The surface this nanobody covers lies on a CARD domain-containing protein from the lancelet Branchiostoma. It takes in a helical face, a neighbouring turn, and part of a loop near the start of the chain.

The target sequence, which may be one domain of the protein: MSNQRTQNRVRSTTAPGGIPWDKEFLRKYRVELRDGMTPITLKLVLDKLMAFKVLTDEEEDLILNDGKTRKDKIRNLLDILPSKGQGAIARFKTALAQVDEPSSQLVKNLDAMEAETSLR

The starting nanobody: QVQLQESGGGLVQAGGSLRLSCAASERVEWFYAVGWFRQAPGREREFLAQINVEESSTYYAESVKDRTTISRDNAKNTVYLEMNNLNADDTGIYFCAATFDGDLLRDRTELYWGQGTQVTVSS

In silico complex, binder last:
């Protein structure tokens, strides 16, 4: 979510990067995220989010124990992340991009879908 | 709403030291990298140093590495820049910058920036 005044002050020679994810992104692509994460991906993502203190032990327990299916557990995760702020969502994107190749491809696919929606 | 706020600037004597602080509105651990740039009048913004959070590693521009230290205090959500043996060429506006995405800060076009703090080195 950069804005005009921030961009006017930035000078760089390279610009690698995807679309910033925010709470609206998570709402928009909820089904794709839910359906695209495997049981192994979910475990690895949760491990990374715990390591960075994005989730507390109690939150992880709620995600894993209150949901009975993988999709329910992912729904619980996606419900918690927006309340924790932009940095937590960024850590989720980073974790998802890092844990395995299918998840890295999922992130790339979602970034591409959002870019097409914005049309430029 | 990611916000970065620098403090600790001002007038310092040549040969002296500075210690700048960058307070972040998000947990420092949630950034990929946090670091410092500076801009002298009429010049382009110059990378000084960064901490990569996941690797707990530091990177410094060659021109300042011998006299510069970057550090963090996660409990205070603050990143510090210390620079010793200041001279007139160190005068400028010092900016904190951060990113959630990988790679070096100097290679990015989209960063979160603080407002900057002025450092003036007098003889």
């Amino acid at each position: 979510m950069s804005n005009q005044r921030t961009q006017n002050r930035v000078r760089s020679t390279t610009a690698p990067g995807g679309i910033p994810w925010d709470k609206e992104f998570l709402r928009k692509y909820r089904v794709e995220l839910r359906d695209g994460m495997t049981p192994i991906t979910l475990k690895l993502v949760l491990d990374k989010l715990m390591a960075f203190k994005v989730l507390t032990d109690e939150e992880e327990d709620l995600i894993l124990n209150d949901g009975k299916t993988r999709k329910d557990k992912i729904r619980n995760l996606l419900d918690i992340l927006p309340s924790k702020g932009q940095g937590a969502i960024a850590r989720f994107k980073t974790a998802l991009a890092q844990v395995d190749e299918p998840s890295s491809q999922l992130v790339k696919n979602l970034d591409a879908m959002e870019a097409e929606t914005s049309l430029r | 709403q990611v916000q970065l706020q620098e403090s600790g600037g001002g007038l310092v004597q040549a040969g002296g030291s500075l210690r700048l602080s960058c307070a972040a509105s998000e947990r420092v651990e949630w950034f990929y990298a946090v670091g410092w740039f500076r801009q002298a009048p009429g010049r382009e913004r110059e990378f000084l140093a960064q901490i990569n959070v996941e690797e707990s590693s530091t990177y410094y521009a060659e021109s300042v590495k011998d006299r510069t230290t970057i550090s963090r205090d996660n409990a205070k959500n603050t990143v510090y820049l210390e620079m010793n043996n200041l001279n007139a060429d160190d005068t400028g506006i010092y900016f904190c910058a951060a990113t959630f995405d990988g790679d070096l800060l100097r290679d990015r076009t989209e960063l979160y920036w603080g407002q900057g703090t002025q450092v003036t080195v007098s003889s």

Positions are counted straight along each chain, not by an antibody numbering scheme. All structures and binding outcomes here are computed, and none has been measured.

At the start, the binder's CDR1 lies across the helical face and the turn, from target F52 to R91, and CDR2 also reaches those two residues. CDR3 touches both the helix and the loop around target T14 and A15. This design is the first lead.

## Mutant 1: position 107

The swap is D to P at position 107, in CDR3, where the aspartate's backbone hydrogen-bonds to target T14. Predicted binding goes up, and this mutant becomes the current lead.

The proline has no lasting contact, but the binder repositions and its T109 settles against target G18 and P20. Binder W30 gives up a backbone hydrogen bond to target R91, and binder E54 comes off target F52. Proline restricts the backbone, so it may favor a CDR3 shape that suits the target's loop.

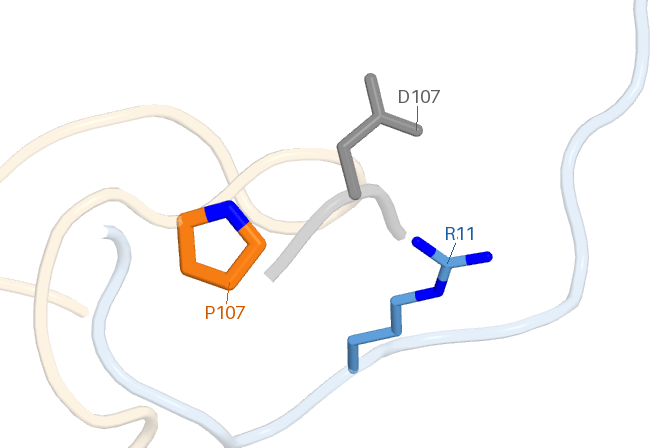
D to P at position 107 near target R11, with the old binder laid onto the new pose, the old side chain gray, the new one orange and target residues blue. In every panel, a dashed line is a polar contact in that particular model; some don't hold up in repeat predictions, and the text doesn't count them.

## Mutant 2: positions 53 and 100

This mutant combines V to I at position 53, in CDR2, with F to Y at position 100, in CDR3. The valine only grazes target R91, while the phenylalanine rests on target Q86, G87 and A90. The pair is likely beneficial for binding relative to the current lead, and both swaps carry forward.

The new residues keep the same contacts, and binder R108 now lies against target G18. Tyrosine preserves a flat ring over the small G87 and A90, but the contacts do not explain the gain, and neither swap can be credited alone.

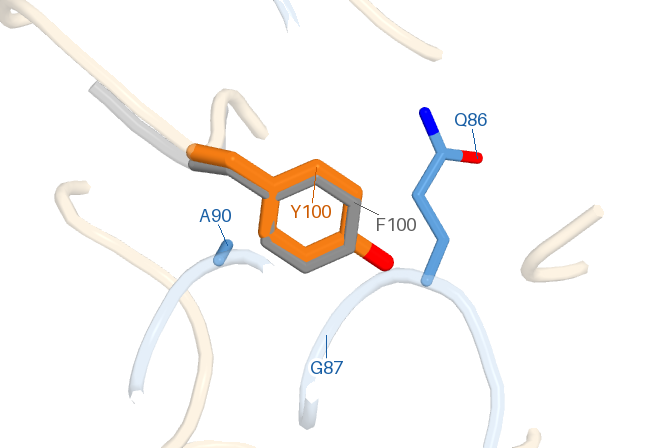
F to Y at position 100, with target Q86, G87 and A90.

## Mutant 3: positions 56 and 108

The swaps are S to D at position 56, in CDR2, and R to G at position 108, in CDR3. The serine has no regular partner, and the arginine leans on target G18. The mutant shows reduced predicted binding, so the lead stands.

Neither new residue holds a contact, and as the binder moves, its T109 leaves target P20. Glycine may loosen CDR3, though the added negative charge could also contribute.

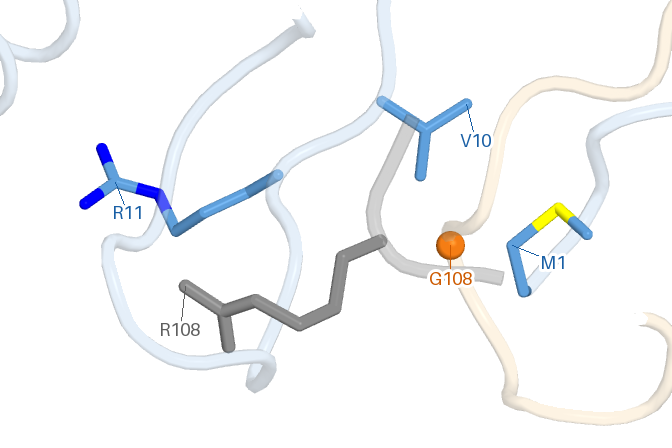
R to G at position 108, with the old binder laid onto the new pose and target M1, V10 and R11 drawn.

## Mutant 4: position 30

The swap is W to F at position 30, in CDR1. The tryptophan sits among target K53, V54, G87, A88 and R91 and hydrogen-bonds to the backbone of target F52. Against the current lead, this mutant ranks far lower for predicted binding and is dropped.

No reliable bound arrangement emerges, so new contacts cannot be read. Phenylalanine is smaller and lacks the indole NH, so it probably loses both the fit and the hydrogen bond.

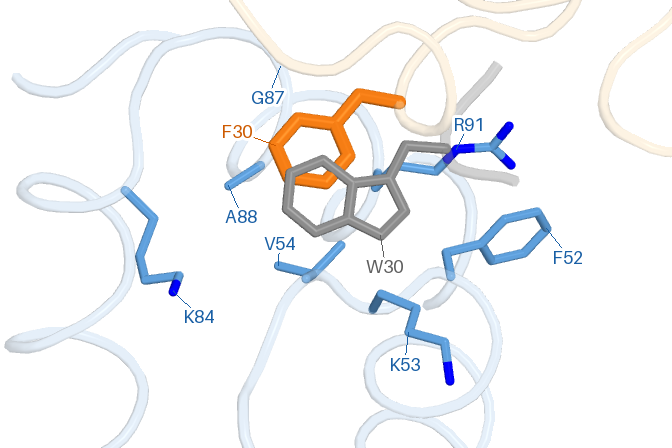
W to F at position 30, with target F52, K53, V54, K84, G87, A88 and R91.

## Mutant 5: position 29

Here the swap is E to W at position 29, in CDR1, where the glutamate's backbone hydrogen-bonds to target R91. Predicted binding falls steeply, and the lead is unchanged.

The binder cannot be placed with confidence. Losing a side chain need not break a backbone bond, so the cause is uncertain. A hydrophobic replacement may disturb CDR1, or the negative charge may matter near target K53 and R91.

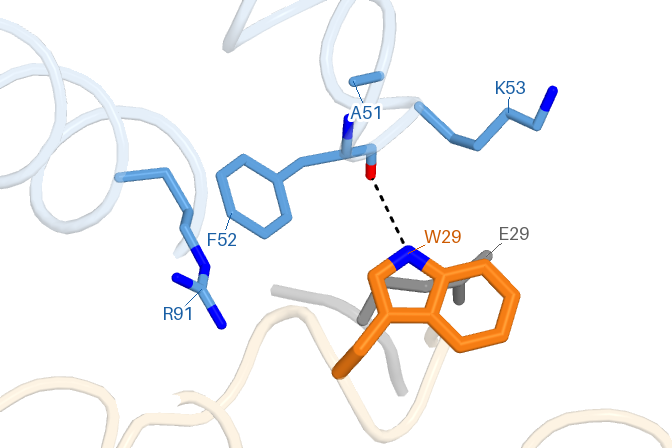
E to W at position 29, with target A51, F52, K53 and R91.

## Mutant 6: positions 30 and 100

This mutant pairs W to Y at position 30 with Y to F at position 100. The tryptophan bridges the target's F52 turn and the helix, and the tyrosine covers target Q86, G87 and A90. Together the swaps are likely very detrimental to binding, and neither is kept.

The modelled complex is too uncertain to interpret. Position 30 is the stronger suspect, since earlier designs dock with F100, but this mutant cannot separate the two.

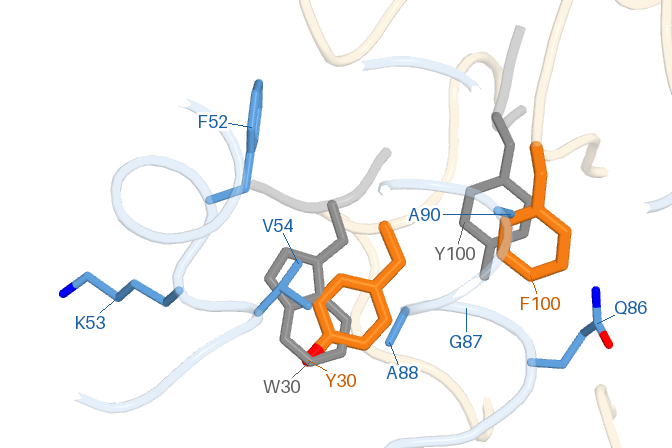
W to Y at position 30 and Y to F at position 100, with target F52, K53, V54, Q86, G87, A88 and A90.

## Mutant 7: position 31

The swap is F to I at position 31, in CDR1. The phenylalanine meets the target through a backbone hydrogen bond to R91. The mutant shows greatly reduced predicted binding and is set aside.

It has no dependable docking position. The ring may support CDR1 from within the binder, aiming its backbone at R91 in a way that branched isoleucine cannot.

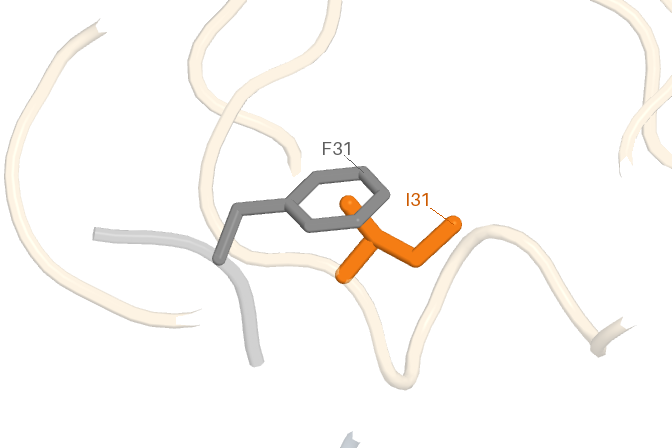
F to I at position 31, with no target residue close enough to be drawn.

## Mutant 8: position 109

The swap is T to Q at position 109, in CDR3, where the threonine nestles against target G18 and P20. Compared with the current lead, the mutant ranks lower for predicted binding and is not kept.

The glutamine only brushes P20, the binder shifts, and its R108 loses target G18. A compact side chain probably fits this glycine and proline surface better than a long, polar one.

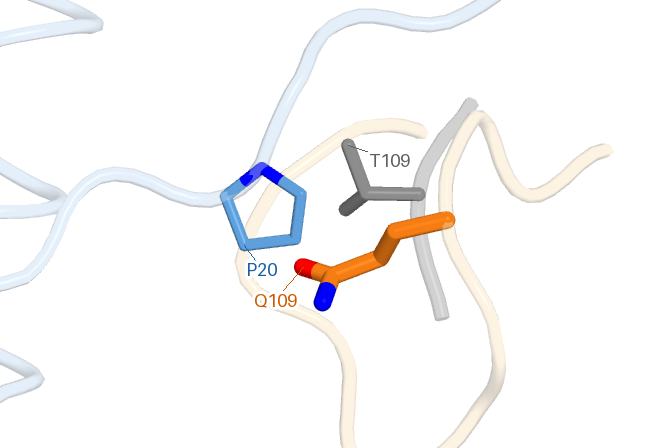
T to Q at position 109 beside target P20, with the old binder laid onto the new pose.

## Mutant 9: position 32

The swap is Y to R at position 32, in CDR1, where the tyrosine has no consistent contact with the target. Predicted binding rises, and this mutant takes over as the current lead.

The arginine lightly touches target R91, while binder R108 eases off target G18. These contacts do not explain the gain, especially with two positive charges so close. An indirect effect on the binder's loops is possible.

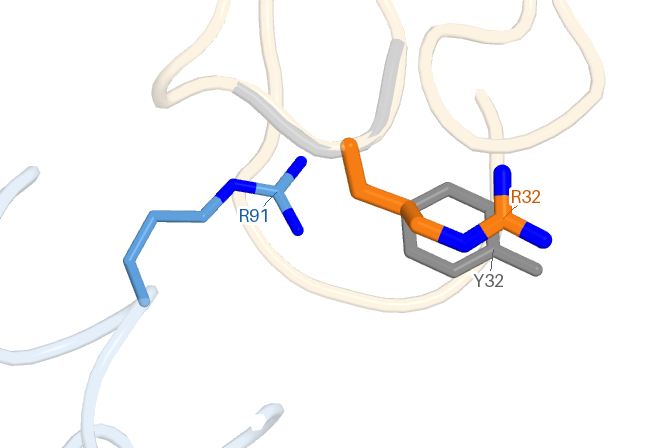
Y to R at position 32 beside target R91, with the old binder laid onto the new pose.

## Mutant 10: positions 54 and 107

The swaps are E to F at position 54, in CDR2, and P to D at position 107. The glutamate forms a salt bridge with target R91, and the proline skims target T13 and A15. The combination is expected to be strongly detrimental to binding, so the lead holds.

No trustworthy complex results. Phenylalanine cannot form the salt bridge, and aspartate undoes an earlier favorable swap, so both may contribute.

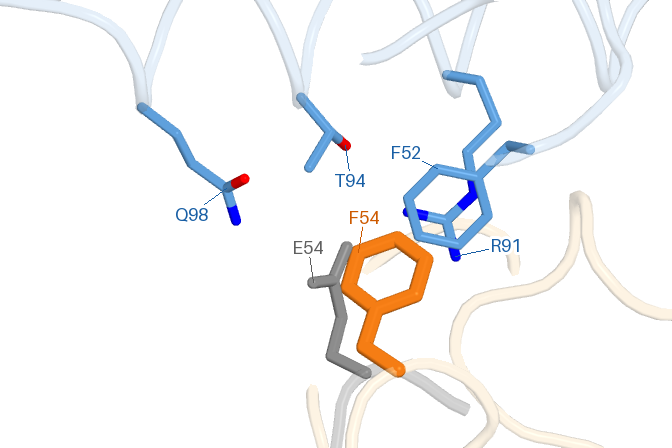
E to F at position 54, with the mutant laid onto the earlier design's pose and target F52, R91, T94 and Q98 drawn.

## Mutant 11: position 30

This time W to Y at position 30 comes alone, replacing the tryptophan that hydrogen-bonds to target F52 and lies among K53, V54, G87, A88 and R91. The mutant shows much weaker predicted binding and is discarded.

Its placement is unresolved, so this swap could by itself account for mutant 6. Tyrosine can donate a hydrogen bond, but probably not from the spot the indole reaches, and it offers less surface.

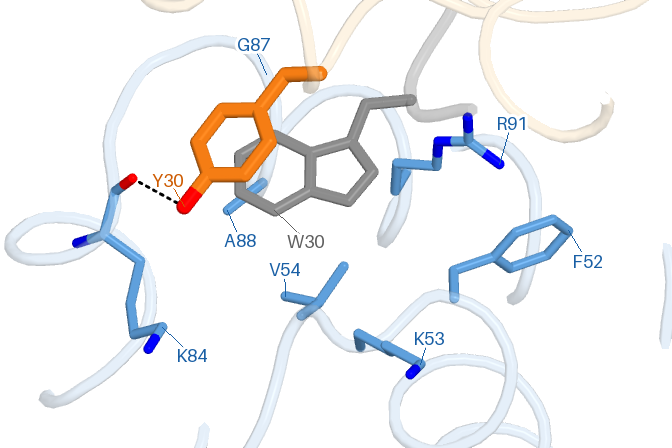
W to Y at position 30, with target F52, K53, V54, K84, G87, A88 and R91.

## Mutant 12: position 32

The swap is R to K at position 32, where the arginine makes glancing contact with target R91. The mutant ranks about level with the current lead for predicted binding, and R32 stays.

The lysine lies against target T94. In a shifted pose, binder Y112 gains a hydrogen bond to target Q86, while a backbone hydrogen bond between the lead's framework F47 and target N8 is lost. These changes may offset each other, and either long, basic side chain seems acceptable.

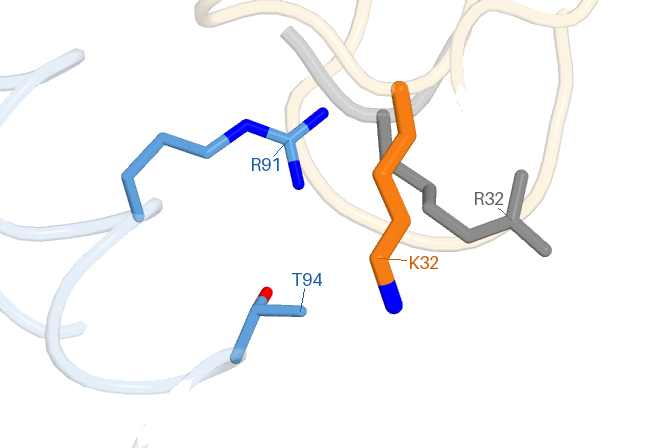
R to K at position 32, with target R91 and T94.

## Mutant 13: position 54

The swap is E to T at position 54, replacing the binder's salt-bridge partner for target R91. Predicted binding drops sharply, and the lead remains.

The model finds no convincing way to seat the binder. Threonine is short and uncharged, so the missing salt bridge is the likely cause, which also fits mutant 10.

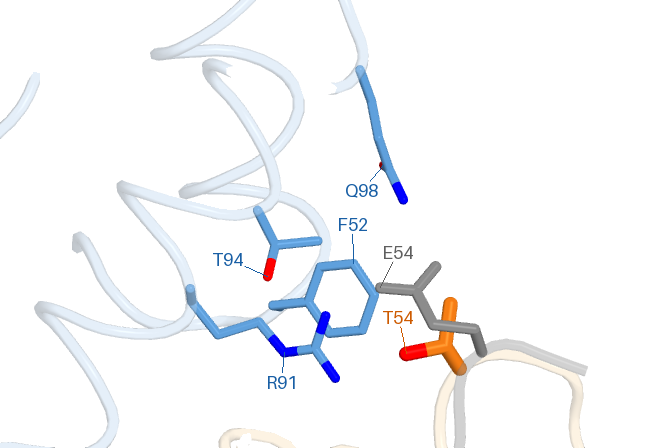
E to T at position 54, with the mutant laid onto the earlier design's pose and target F52, R91, T94 and Q98 drawn.

## Mutant 14: positions 27 and 30

Both swaps are in CDR1: R to D at position 27 and W to M at position 30. The arginine rests against target K53, and the tryptophan spans the target's turn and helix. The pair is likely highly detrimental to binding and is left behind.

The docking is too doubtful to yield contacts. Methionine lacks both the ring and its NH, consistent with the other swaps at position 30. The effect of D27 cannot be separated out.

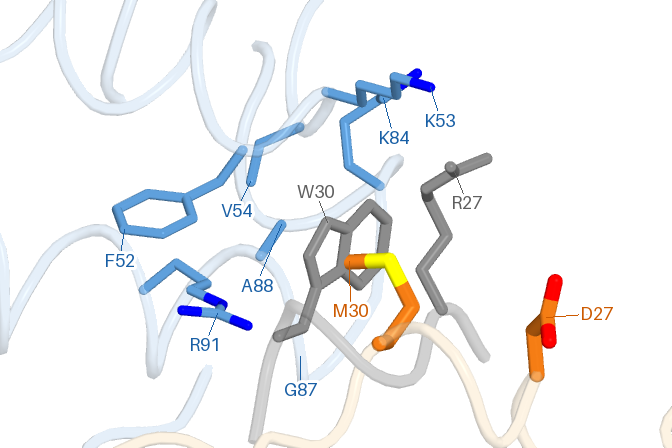
W to M at position 30 and R to D at position 27, with target F52, K53, V54, K84, G87, A88 and R91.

## Mutant 15: position 29

The swap is E to M at position 29, whose backbone hydrogen-bonds to target R91. The mutant shows greatly reduced predicted binding, and E29 is retained.

The binder moves, yet methionine keeps that bond and adds contact with target F52, so the contacts do not explain the loss. Methionine and tryptophan both remove a negative charge, suggesting that the acid matters beside this basic patch.

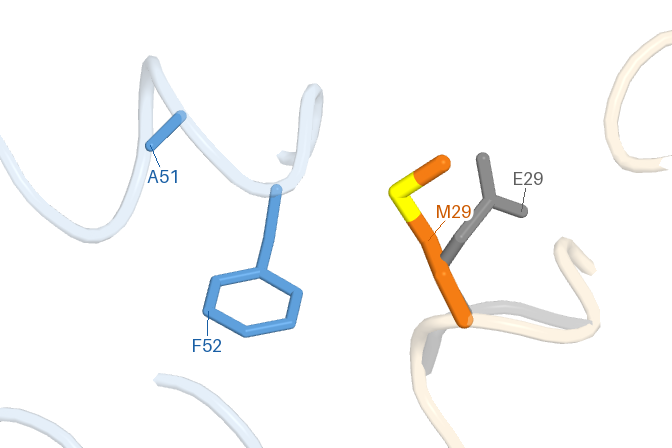
E to M at position 29, with target A51 and F52.

## Mutant 16: position 108

Here R to G at position 108 comes alone. In the current lead, the arginine only brushes target A15, G17 and G18. The mutant ranks far below that lead for predicted binding and is dropped.

Glycine keeps no contact, and the binder reorients. Its D101 meets target G17, but its T109 leaves target G18 and P20, and the bond from binder F47 to target N8 disappears. The arginine may help position CDR3, which fits mutant 3.

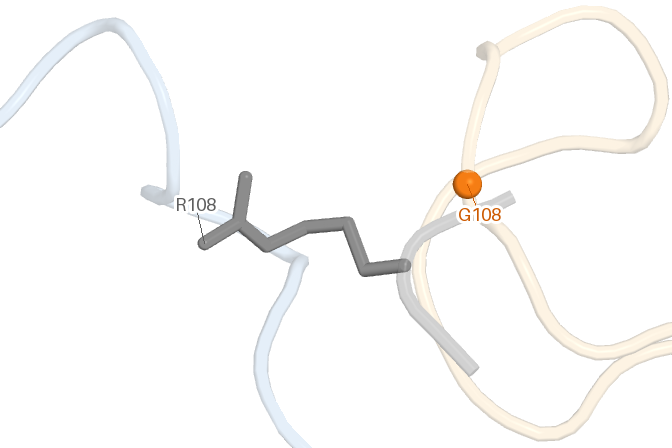
R to G at position 108, with the old binder laid onto the new pose and no target residue close enough to be drawn.

## Mutant 17: position 108

The swap is R to S at position 108, replacing the same light contacts with target A15, G17 and G18. Predicted binding goes down steeply, and the lead is unchanged.

Serine grazes target T13 and A15. In the altered pose, binder E29 reaches target F52 and binder Y112 hydrogen-bonds to target Q86, but the same T109 and F47 contacts vanish. Glycine's flexibility therefore seems not to be the whole explanation, and arginine's length or charge probably matters.

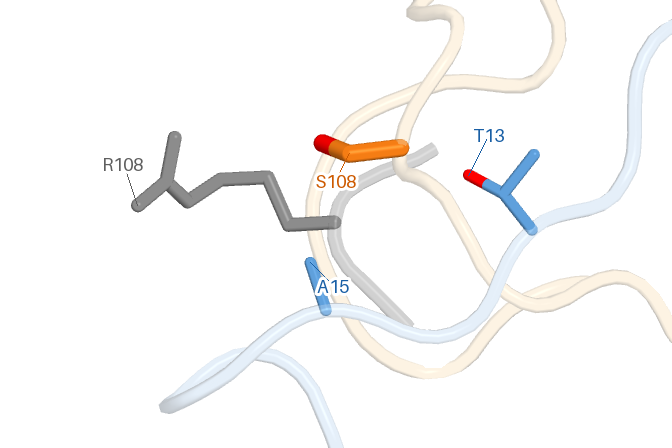
R to S at position 108, with the old binder laid onto the new pose and target T13 and A15 drawn.

## The final design

The best design overall is mutant 9, which carries R32, I53, Y100 and P107. Its predicted binding is far better than the starting nanobody's, and its interface is modelled with confidence.

Its sequence: QVQLQESGGGLVQAGGSLRLSCAASERVEWFRAVGWFRQAPGREREFLAQINIEESSTYYAESVKDRTTISRDNAKNTVYLEMNNLNADDTGIYFCAATYDGDLLRPRTELYWGQGTQVTVSS

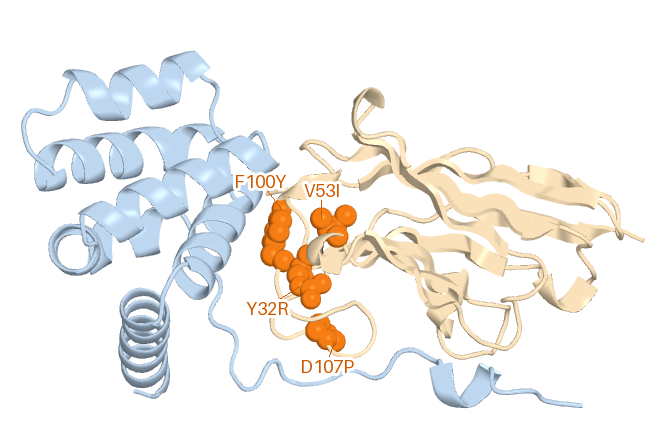
The whole final complex, with the target pale blue, the binder pale orange and the side chains that differ from the start as orange spheres.

## What this target wants

The predictions favor a binder built around target R91 and the F52 turn. They call for tryptophan at binder position 30, with its broad ring and hydrogen-bond donor, and glutamate at 54 for the salt bridge. Binder E29 and F31, whose backbones engage R91, are also best kept. Arginine or lysine suits position 32, and an aromatic ring at 100 covers target Q86, G87 and A90.

Against the target's loop, the predictions favor proline at binder position 107, arginine at 108 and a compact threonine at 109 facing target G18 and P20. The framework contributes too, with binder F37, E46, F47 and A61 meeting target N8 to V10. Binder R43 sits near the like charges of target R5 and R9, but no mutant tests these framework positions.

The swaps to avoid, by these predictions, are smaller side chains at binder positions 30 and 108, hydrophobic ones at 29, isoleucine at 31, uncharged ones at 54 and a long polar one at 109. A residue with little direct contact is not necessarily free to change, since it may hold its neighbours in place.